# Side-chain recognition between an antibody Fv and a glutathione S-transferase

The target was a glutathione S-transferase from Actinomycetes, possibly a single domain of it: MTELLHLTEPGLWEAALAAGVYEGSTRGRTLAEEGFIHCSLPEQLEAVAALVYGDHPGPLVVLVIDTELVDVPIRYEAPAPGAPEYPHLYGPLPTSAVVEVRPWAAA

The starting binder was an antibody Fv: VH: QVQLVQSGAEVKKPGASVKVSCKAFGYTFTHSEIHWVRQAPGQGLEWVGWINNNTGYINYAQKFQGRVTMTRDTSISTAYMELSRLRSDDTAVYYCARAENPFGLFDIWGQGTMVTVSS VL: DIQMTQSPSSVSASVGDRVTIACRASESVVKNLNWYQQRPGKAPQLLIYAASNLLSGVPSRFSGSGSGTDFTLTINSLQPEDFATYYCQQAKSSRSTFGGGTKLEIK

The site combined charged residues (R29, E33, E34, D55, R75, E77) with a nonpolar helical patch (A50, L51, V52), a proline-rich loop (A78 to P84) and several rings, including F36, H38, H88 and Y90. All structures were computed, and effects on binding were predicted from those modelled interfaces rather than measured.

Numbering is sequential along each chain and follows no antibody scheme. Binder residues are marked VH or VL, and unmarked residues belong to the target. Each design was compared with the parent sequence, the best up to that point.

## 1. VH N52S/VL S28R

For VH N52S/VL S28R, the predicted binding verdict was little change. VH N52 had hydrogen-bonded to the backbone of E33 and E34, which the shorter serine scarcely reached. VL residue 28 only grazed D55 in either form. A new hydrogen bond from VH N101 to T26 may have compensated. The parent sequence was kept.

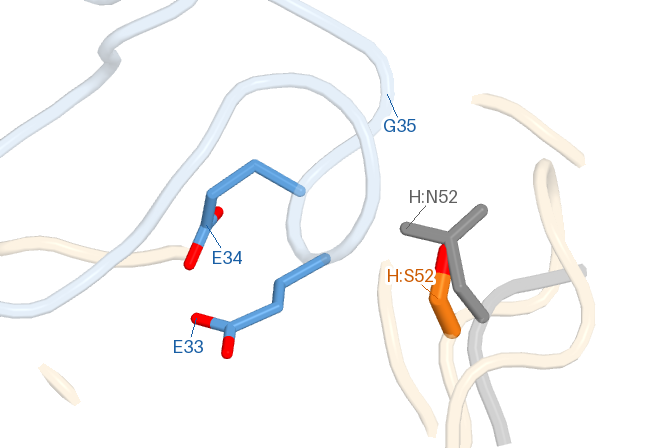
VH N52S is shown with target E33, E34 and G35, the old side chain in gray, the new in orange and the target residues in blue. In every panel, a dashed line is a polar contact in that particular model; the text follows the consensus of the predictions, so the two can differ.

## 2. VH H31N/VH F103R/VL S94Y

Where VH H31N/VH F103R/VL S94Y was introduced, predicted affinity slipped. VH H31 had rested against R75, E77 and Y90, and VH F103 against L51, P79 and Y86, while VL S94 hardly met R29. Removing two contacting rings may have been costly, but no reliable pose emerged to show it.

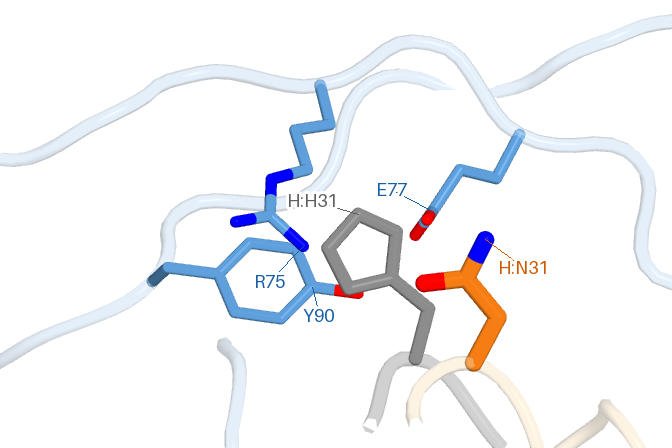
VH H31N is shown with target R75, E77 and Y90.

## 3. VH F103V/VL S28H

The VH F103V/VL S28H change was predicted to hurt binding. Valine has less reach than the phenylalanine that had spanned L51, P79 and Y86, and histidine added bulk at a position near D55. The complex could not be modelled with confidence, so the cause remained open.

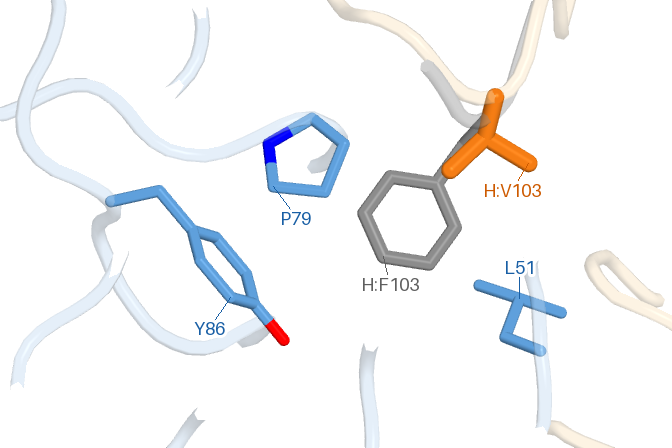
VH F103V is shown with target L51, P79 and Y86.

## 4. VH E33H/P102S/F103K

For VH E33H/P102S/F103K, the computed verdict was weaker binding. The mutations removed an acid close to target E34, a proline lying against H38 and the phenylalanine beside L51. Any relief of repulsion may have been outweighed by disturbing two adjacent CDR-H3 residues, although their new placement was uncertain.

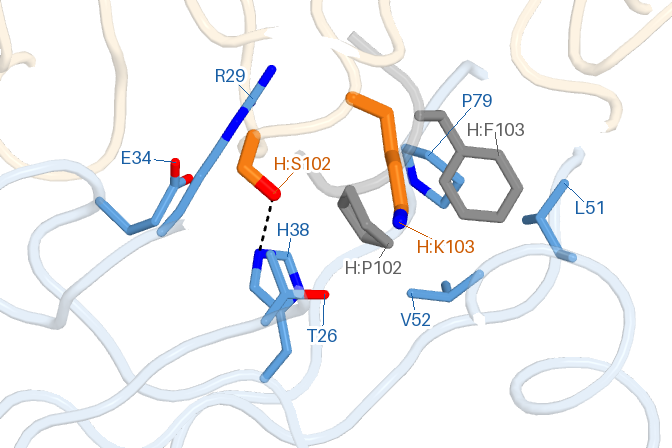
VH P102S/F103K is shown with target T26, R29, E34, H38, L51, V52 and P79.

## 5. VH E100H/VL K31L

With VH E100H/VL K31L, predicted affinity climbed. VH H100 lay against P79 as the glutamate had, while VL L31 settled onto L51, which the lysine had only brushed. Leucine plausibly suited that nonpolar patch, though neither mutation was tested alone. Elsewhere, VH T55 gained a hydrogen bond to the A32 backbone, and packing against E77 and Y86 diminished. This design became the parent sequence.

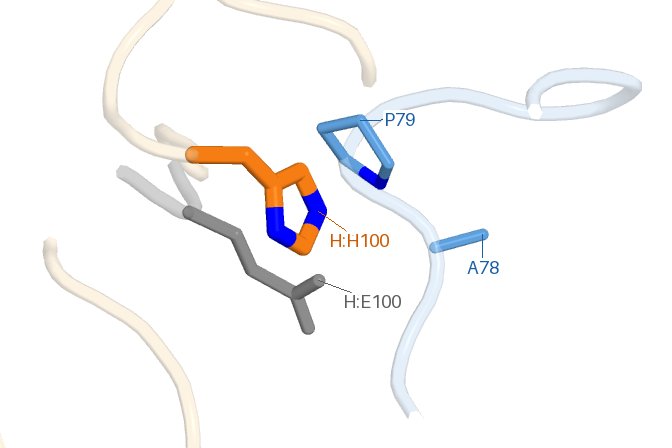
VH E100H is shown with target A78 and P79.

## 6. VH H31D

The VH H31D change hurt predicted binding. This CDR-H1 histidine had hydrogen-bonded to R75 and E77 and leaned against R75 and Y90. The variant gave no dependable pose, but aspartate lacks a ring and might have been repelled by E77.

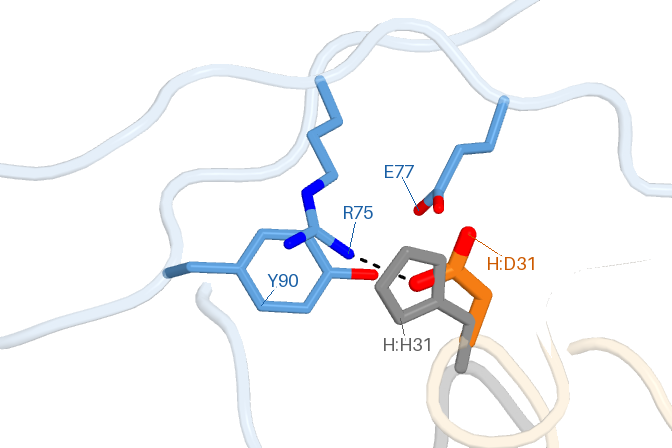
VH H31D is shown with target R75, E77 and Y90.

## 7. VH T55S/VL L55F/VL S56D

For VH T55S/VL L55F/VL S56D, the predicted verdict was much weaker binding. VH T55 had packed against A32 and bonded to its backbone, while VL L55 and, marginally, VL S56 had met P81. The mutations removed a methyl group from CDR-H2 and added bulk and charge to CDR-L2. Without a trustworthy structure, the loss could not be apportioned.

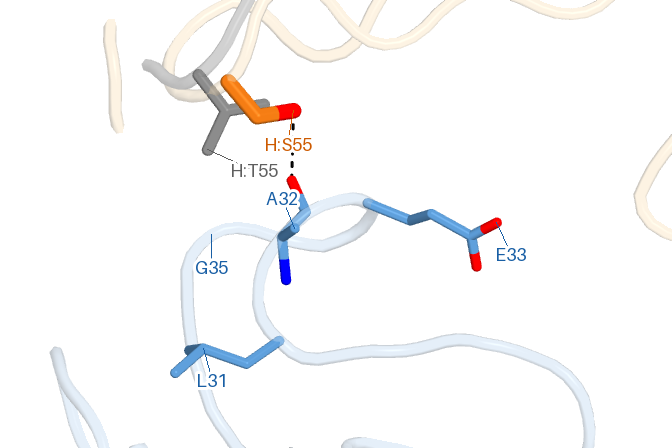
VH T55S is shown with target L31, A32, E33 and G35.

## 8. VH Y57F/F103V

Where VH Y57F/F103V was made, expected affinity fell sharply. VH Y57 had both packed against E33 and hydrogen-bonded to it, and phenylalanine lacks the bonding hydroxyl. Valine meanwhile shortened the side chain facing L51 and P79. Either could have mattered, as the new arrangement was unresolved.

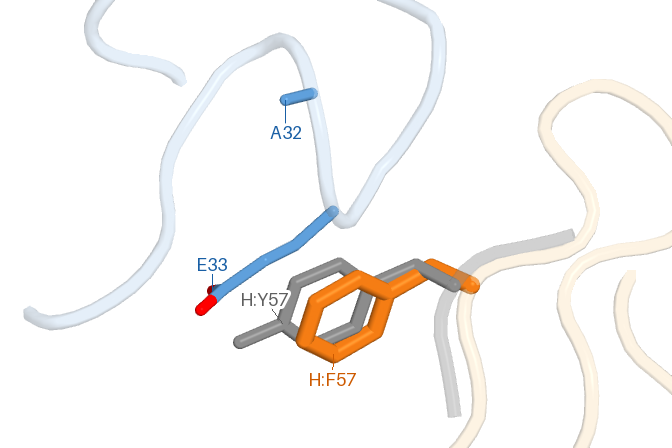
VH Y57F is shown with target A32 and E33.

## 9. VH F103E/VL N32L

The VH F103E/VL N32L change was predicted to help binding greatly. VH E103 retained contact with L51 and P79, so that packing did not require a ring. VL L32 engaged L51 and V52, where asparagine had only skimmed L51.

Neighboring CDR-L1 residues also gained contacts: VL S28 hydrogen-bonded to D55, VL V30 met V52 and VL L31 met A50, although VH P102 left L51. Fuller coverage of the nonpolar helix was a likely explanation, but the gain belonged to the pair. Both mutations were carried forward.

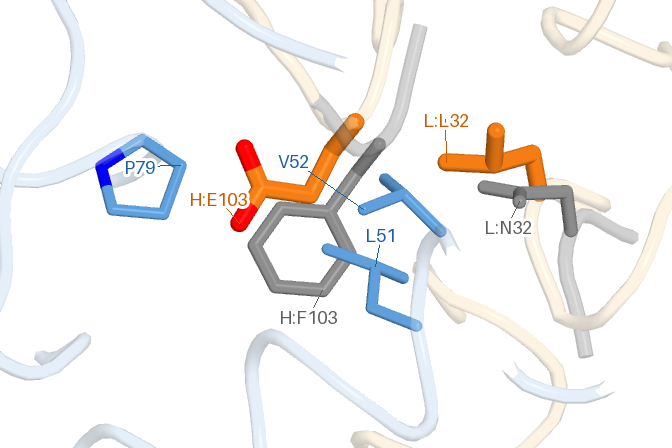
VH F103E/VL N32L is shown with target L51, V52 and P79.

## 10. VH H31D

For VH H31D in the new parent sequence, the computed verdict was poorer binding. Aspartate formed a salt bridge with R75 but sat close to the like charge of E77. The histidine's hydrogen bond to E77 and its packing against R75 and Y90 were gone, and VH P102 lost H38. One favorable charge pair apparently could not repay those costs.

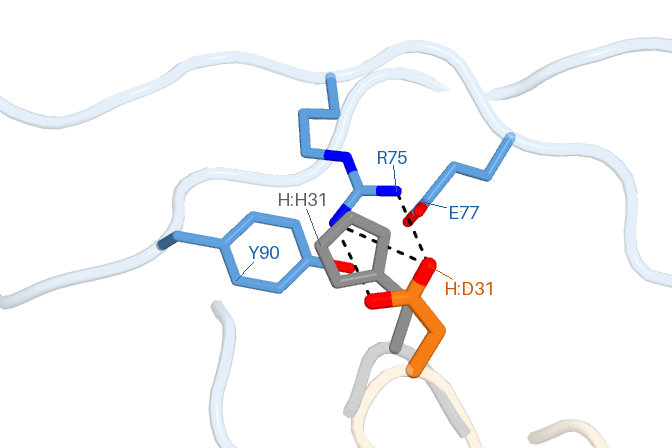
VH H31D is shown with target R75, E77 and Y90.

## 11. VH W50N/E103V

With VH W50N/E103V, predicted affinity was roughly preserved. Asparagine gave up the tryptophan's contact with E33, and valine lost P79 and only just reached L51. Elsewhere, VH D107 gained P81 and VH L105 lost P79. The contacts did not readily explain this tolerance, which suggested that neither replaced side chain was essential here. The parent sequence stood.

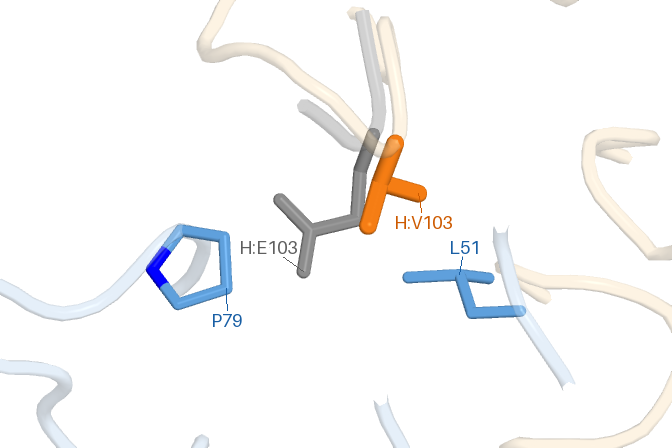
VH E103V is shown with target L51 and P79.

## 12. VH T55R/P102M

The VH T55R/P102M change badly hurt modelled binding. Arginine still touched A32 but lacked the threonine's hydrogen bond to its backbone. Methionine kept H38 but lost T26, and VL L32 parted from V52. The missing bond or a loosened CDR-H3 may have contributed.

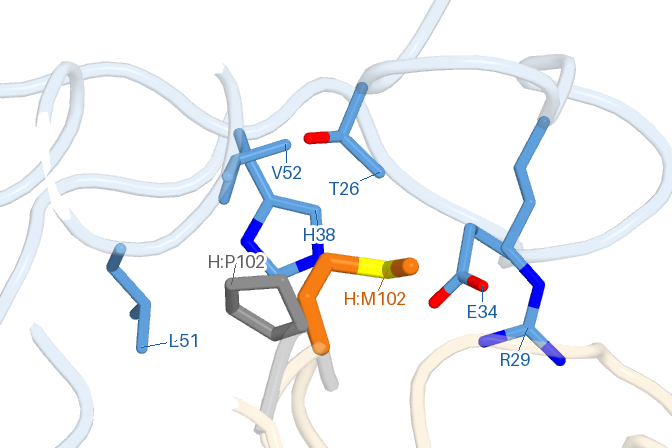
VH P102M is shown with target T26, R29, E34, H38, L51 and V52.

## 13. VH N52Y/H100L

For VH N52Y/H100L, the predicted verdict was far weaker binding. VH N52 had bonded to the backbone of E33 and E34, and VH H100 had rested on P79. Since serine had been tolerated at VH 52, tyrosine may have been too large there. No convincing pose was obtained, however, and a role for the leucine could not be excluded.

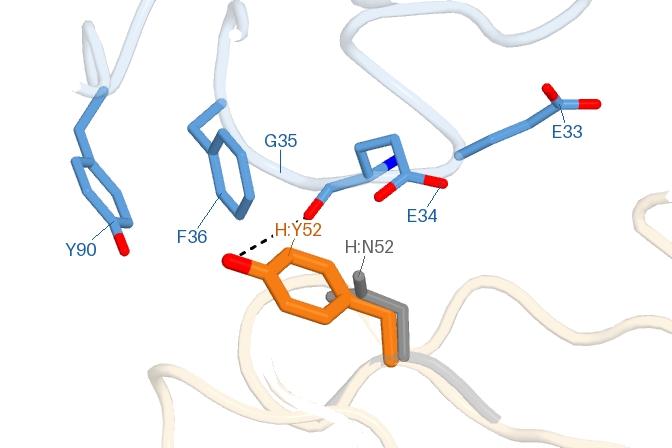
VH N52Y is shown with target E33, E34, G35, F36 and Y90.

## 14. VH H100M

Where VH H100M was made, computed affinity rose. Histidine had packed only against P79, whereas methionine also reached F36, E77 and H88. Its flexible, nonpolar chain probably fitted between these residues better than a rigid ring. VH N101 also gained a hydrogen bond to R29, VH D107 met A80 and VL Y49 met A83. The mutation entered the parent sequence.

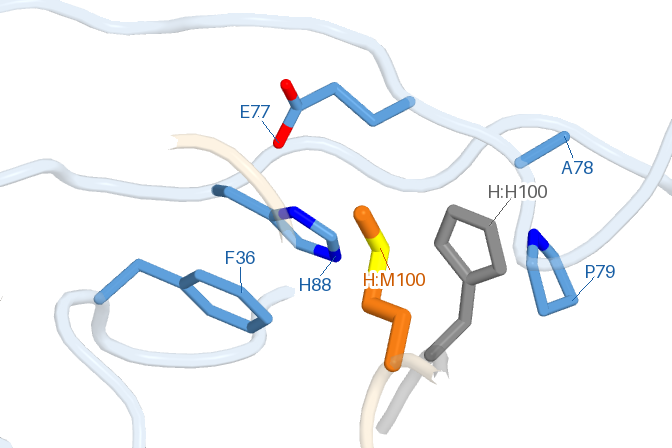
VH H100M is shown with target F36, E77, A78, P79 and H88.

## 15. VH W50R/Y57H/D107E

The VH W50R/Y57H/D107E change was predicted to help binding. VH R50 hydrogen-bonded to the backbone of E33, a residue with which the tryptophan had little contact, and VH H57 preserved packing against it. The longer VH E107 reached P81 as well as A80. Positive charge near an acidic helix and greater reach along the loop were both plausible contributors. All three mutations were retained.

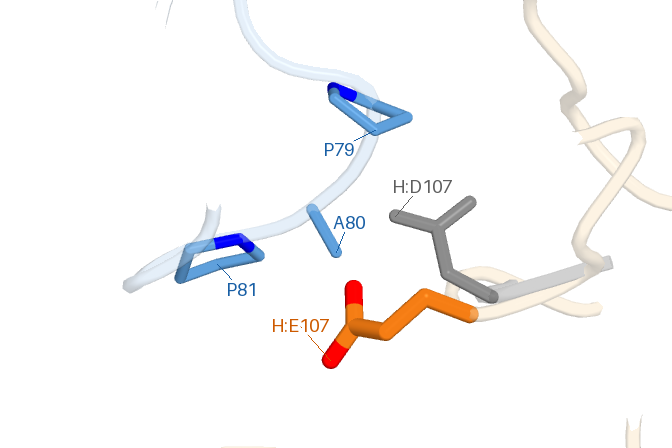
VH D107E is shown with target P79, A80 and P81.

## 16. VH T30W/VH M100Y/VL K92Y

For VH T30W/VH M100Y/VL K92Y, the modelled verdict was weaker binding. VH W30 added contact with Y90, VL Y92 kept a backbone hydrogen bond to R29, and VH R50 traded its E33 bond for a salt bridge with E34. VH Y100, however, lay on P79 and abandoned the methionine's contacts with F36, E77 and H88. That loss may have outweighed the additions.

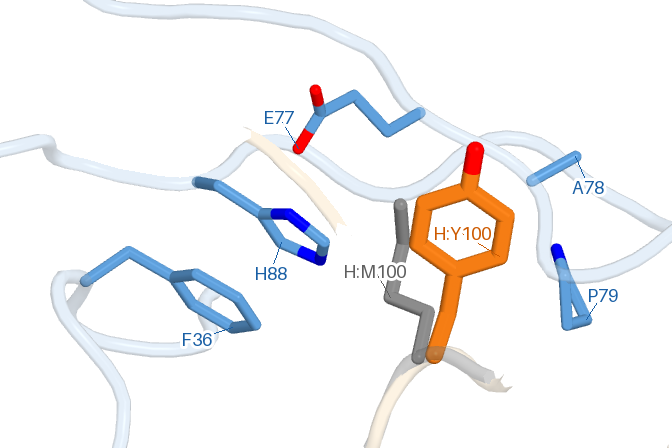
VH M100Y is shown with target F36, E77, A78, P79 and H88.

## 17. VH P102Y/E107V

With VH P102Y/E107V, expected affinity held about level. Tyrosine kept the proline's contacts with T26, H38 and V52, adding E34, L51 and a backbone hydrogen bond to E34. Valine covered A80 and P81 as glutamate had. VH M100 withdrew from F36, E77 and H88, perhaps cancelling the gains, and the mutations were not adopted.

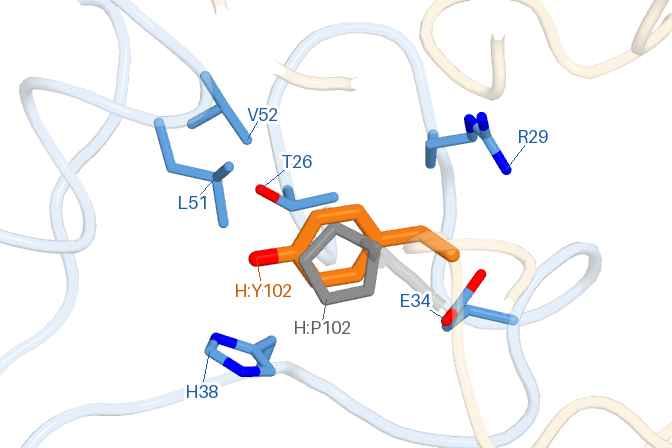
VH P102Y is shown with target T26, R29, E34, H38, L51 and V52.

## What the target wants from a binder

Design 15 was the best overall, with predicted binding far better than at the start. It differed by VH W50R/Y57H/E100M/F103E/D107E and VL K31L/N32L.

Its sequence was: VH: QVQLVQSGAEVKKPGASVKVSCKAFGYTFTHSEIHWVRQAPGQGLEWVGRINNNTGHINYAQKFQGRVTMTRDTSISTAYMELSRLRSDDTAVYYCARAMNPEGLFEIWGQGTMVTVSS VL: DIQMTQSPSSVSASVGDRVTIACRASESVVLLLNWYQQRPGKAPQLLIYAASNLLSGVPSRFSGSGSGTDFTLTINSLQPEDFATYYCQQAKSSRSTFGGGTKLEIK

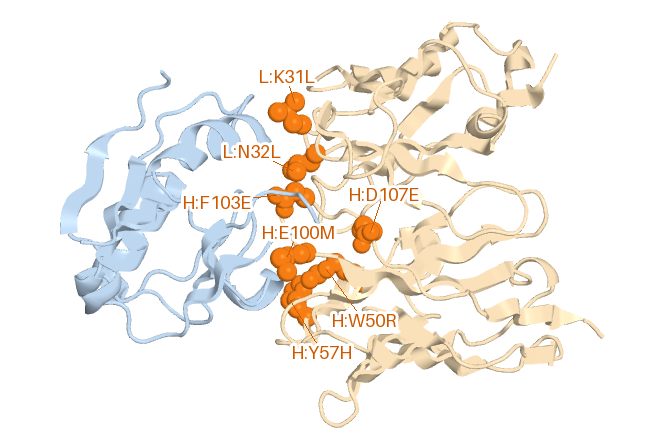
The whole final complex is shown with the target in pale blue, the binder in pale orange and side chains that differ from the start as orange spheres.

The predictions favored methionine at VH 100, reaching F36 and H88, and histidine at VH 31, beside R75 and Y90. Only these preferences were isolated by single mutations. Grouped mutations supported leucines at VL 31 and 32 against the nonpolar helix around L51. They also favored hydrogen-bond donors facing the backbone from A32 to E34: arginine at VH 50, with compact asparagine and threonine at VH 52 and 55.

Other positions appeared more permissive. VH 102 accommodated proline or tyrosine, VH 107 glutamate or valine, and VH 103 glutamate or, once both VL leucines were present, valine. The predictions argued against aspartate at VH 31 and, less certainly, against tyrosine at VH 52 or 100, replacement of VH T55 and basic residues at VH 103.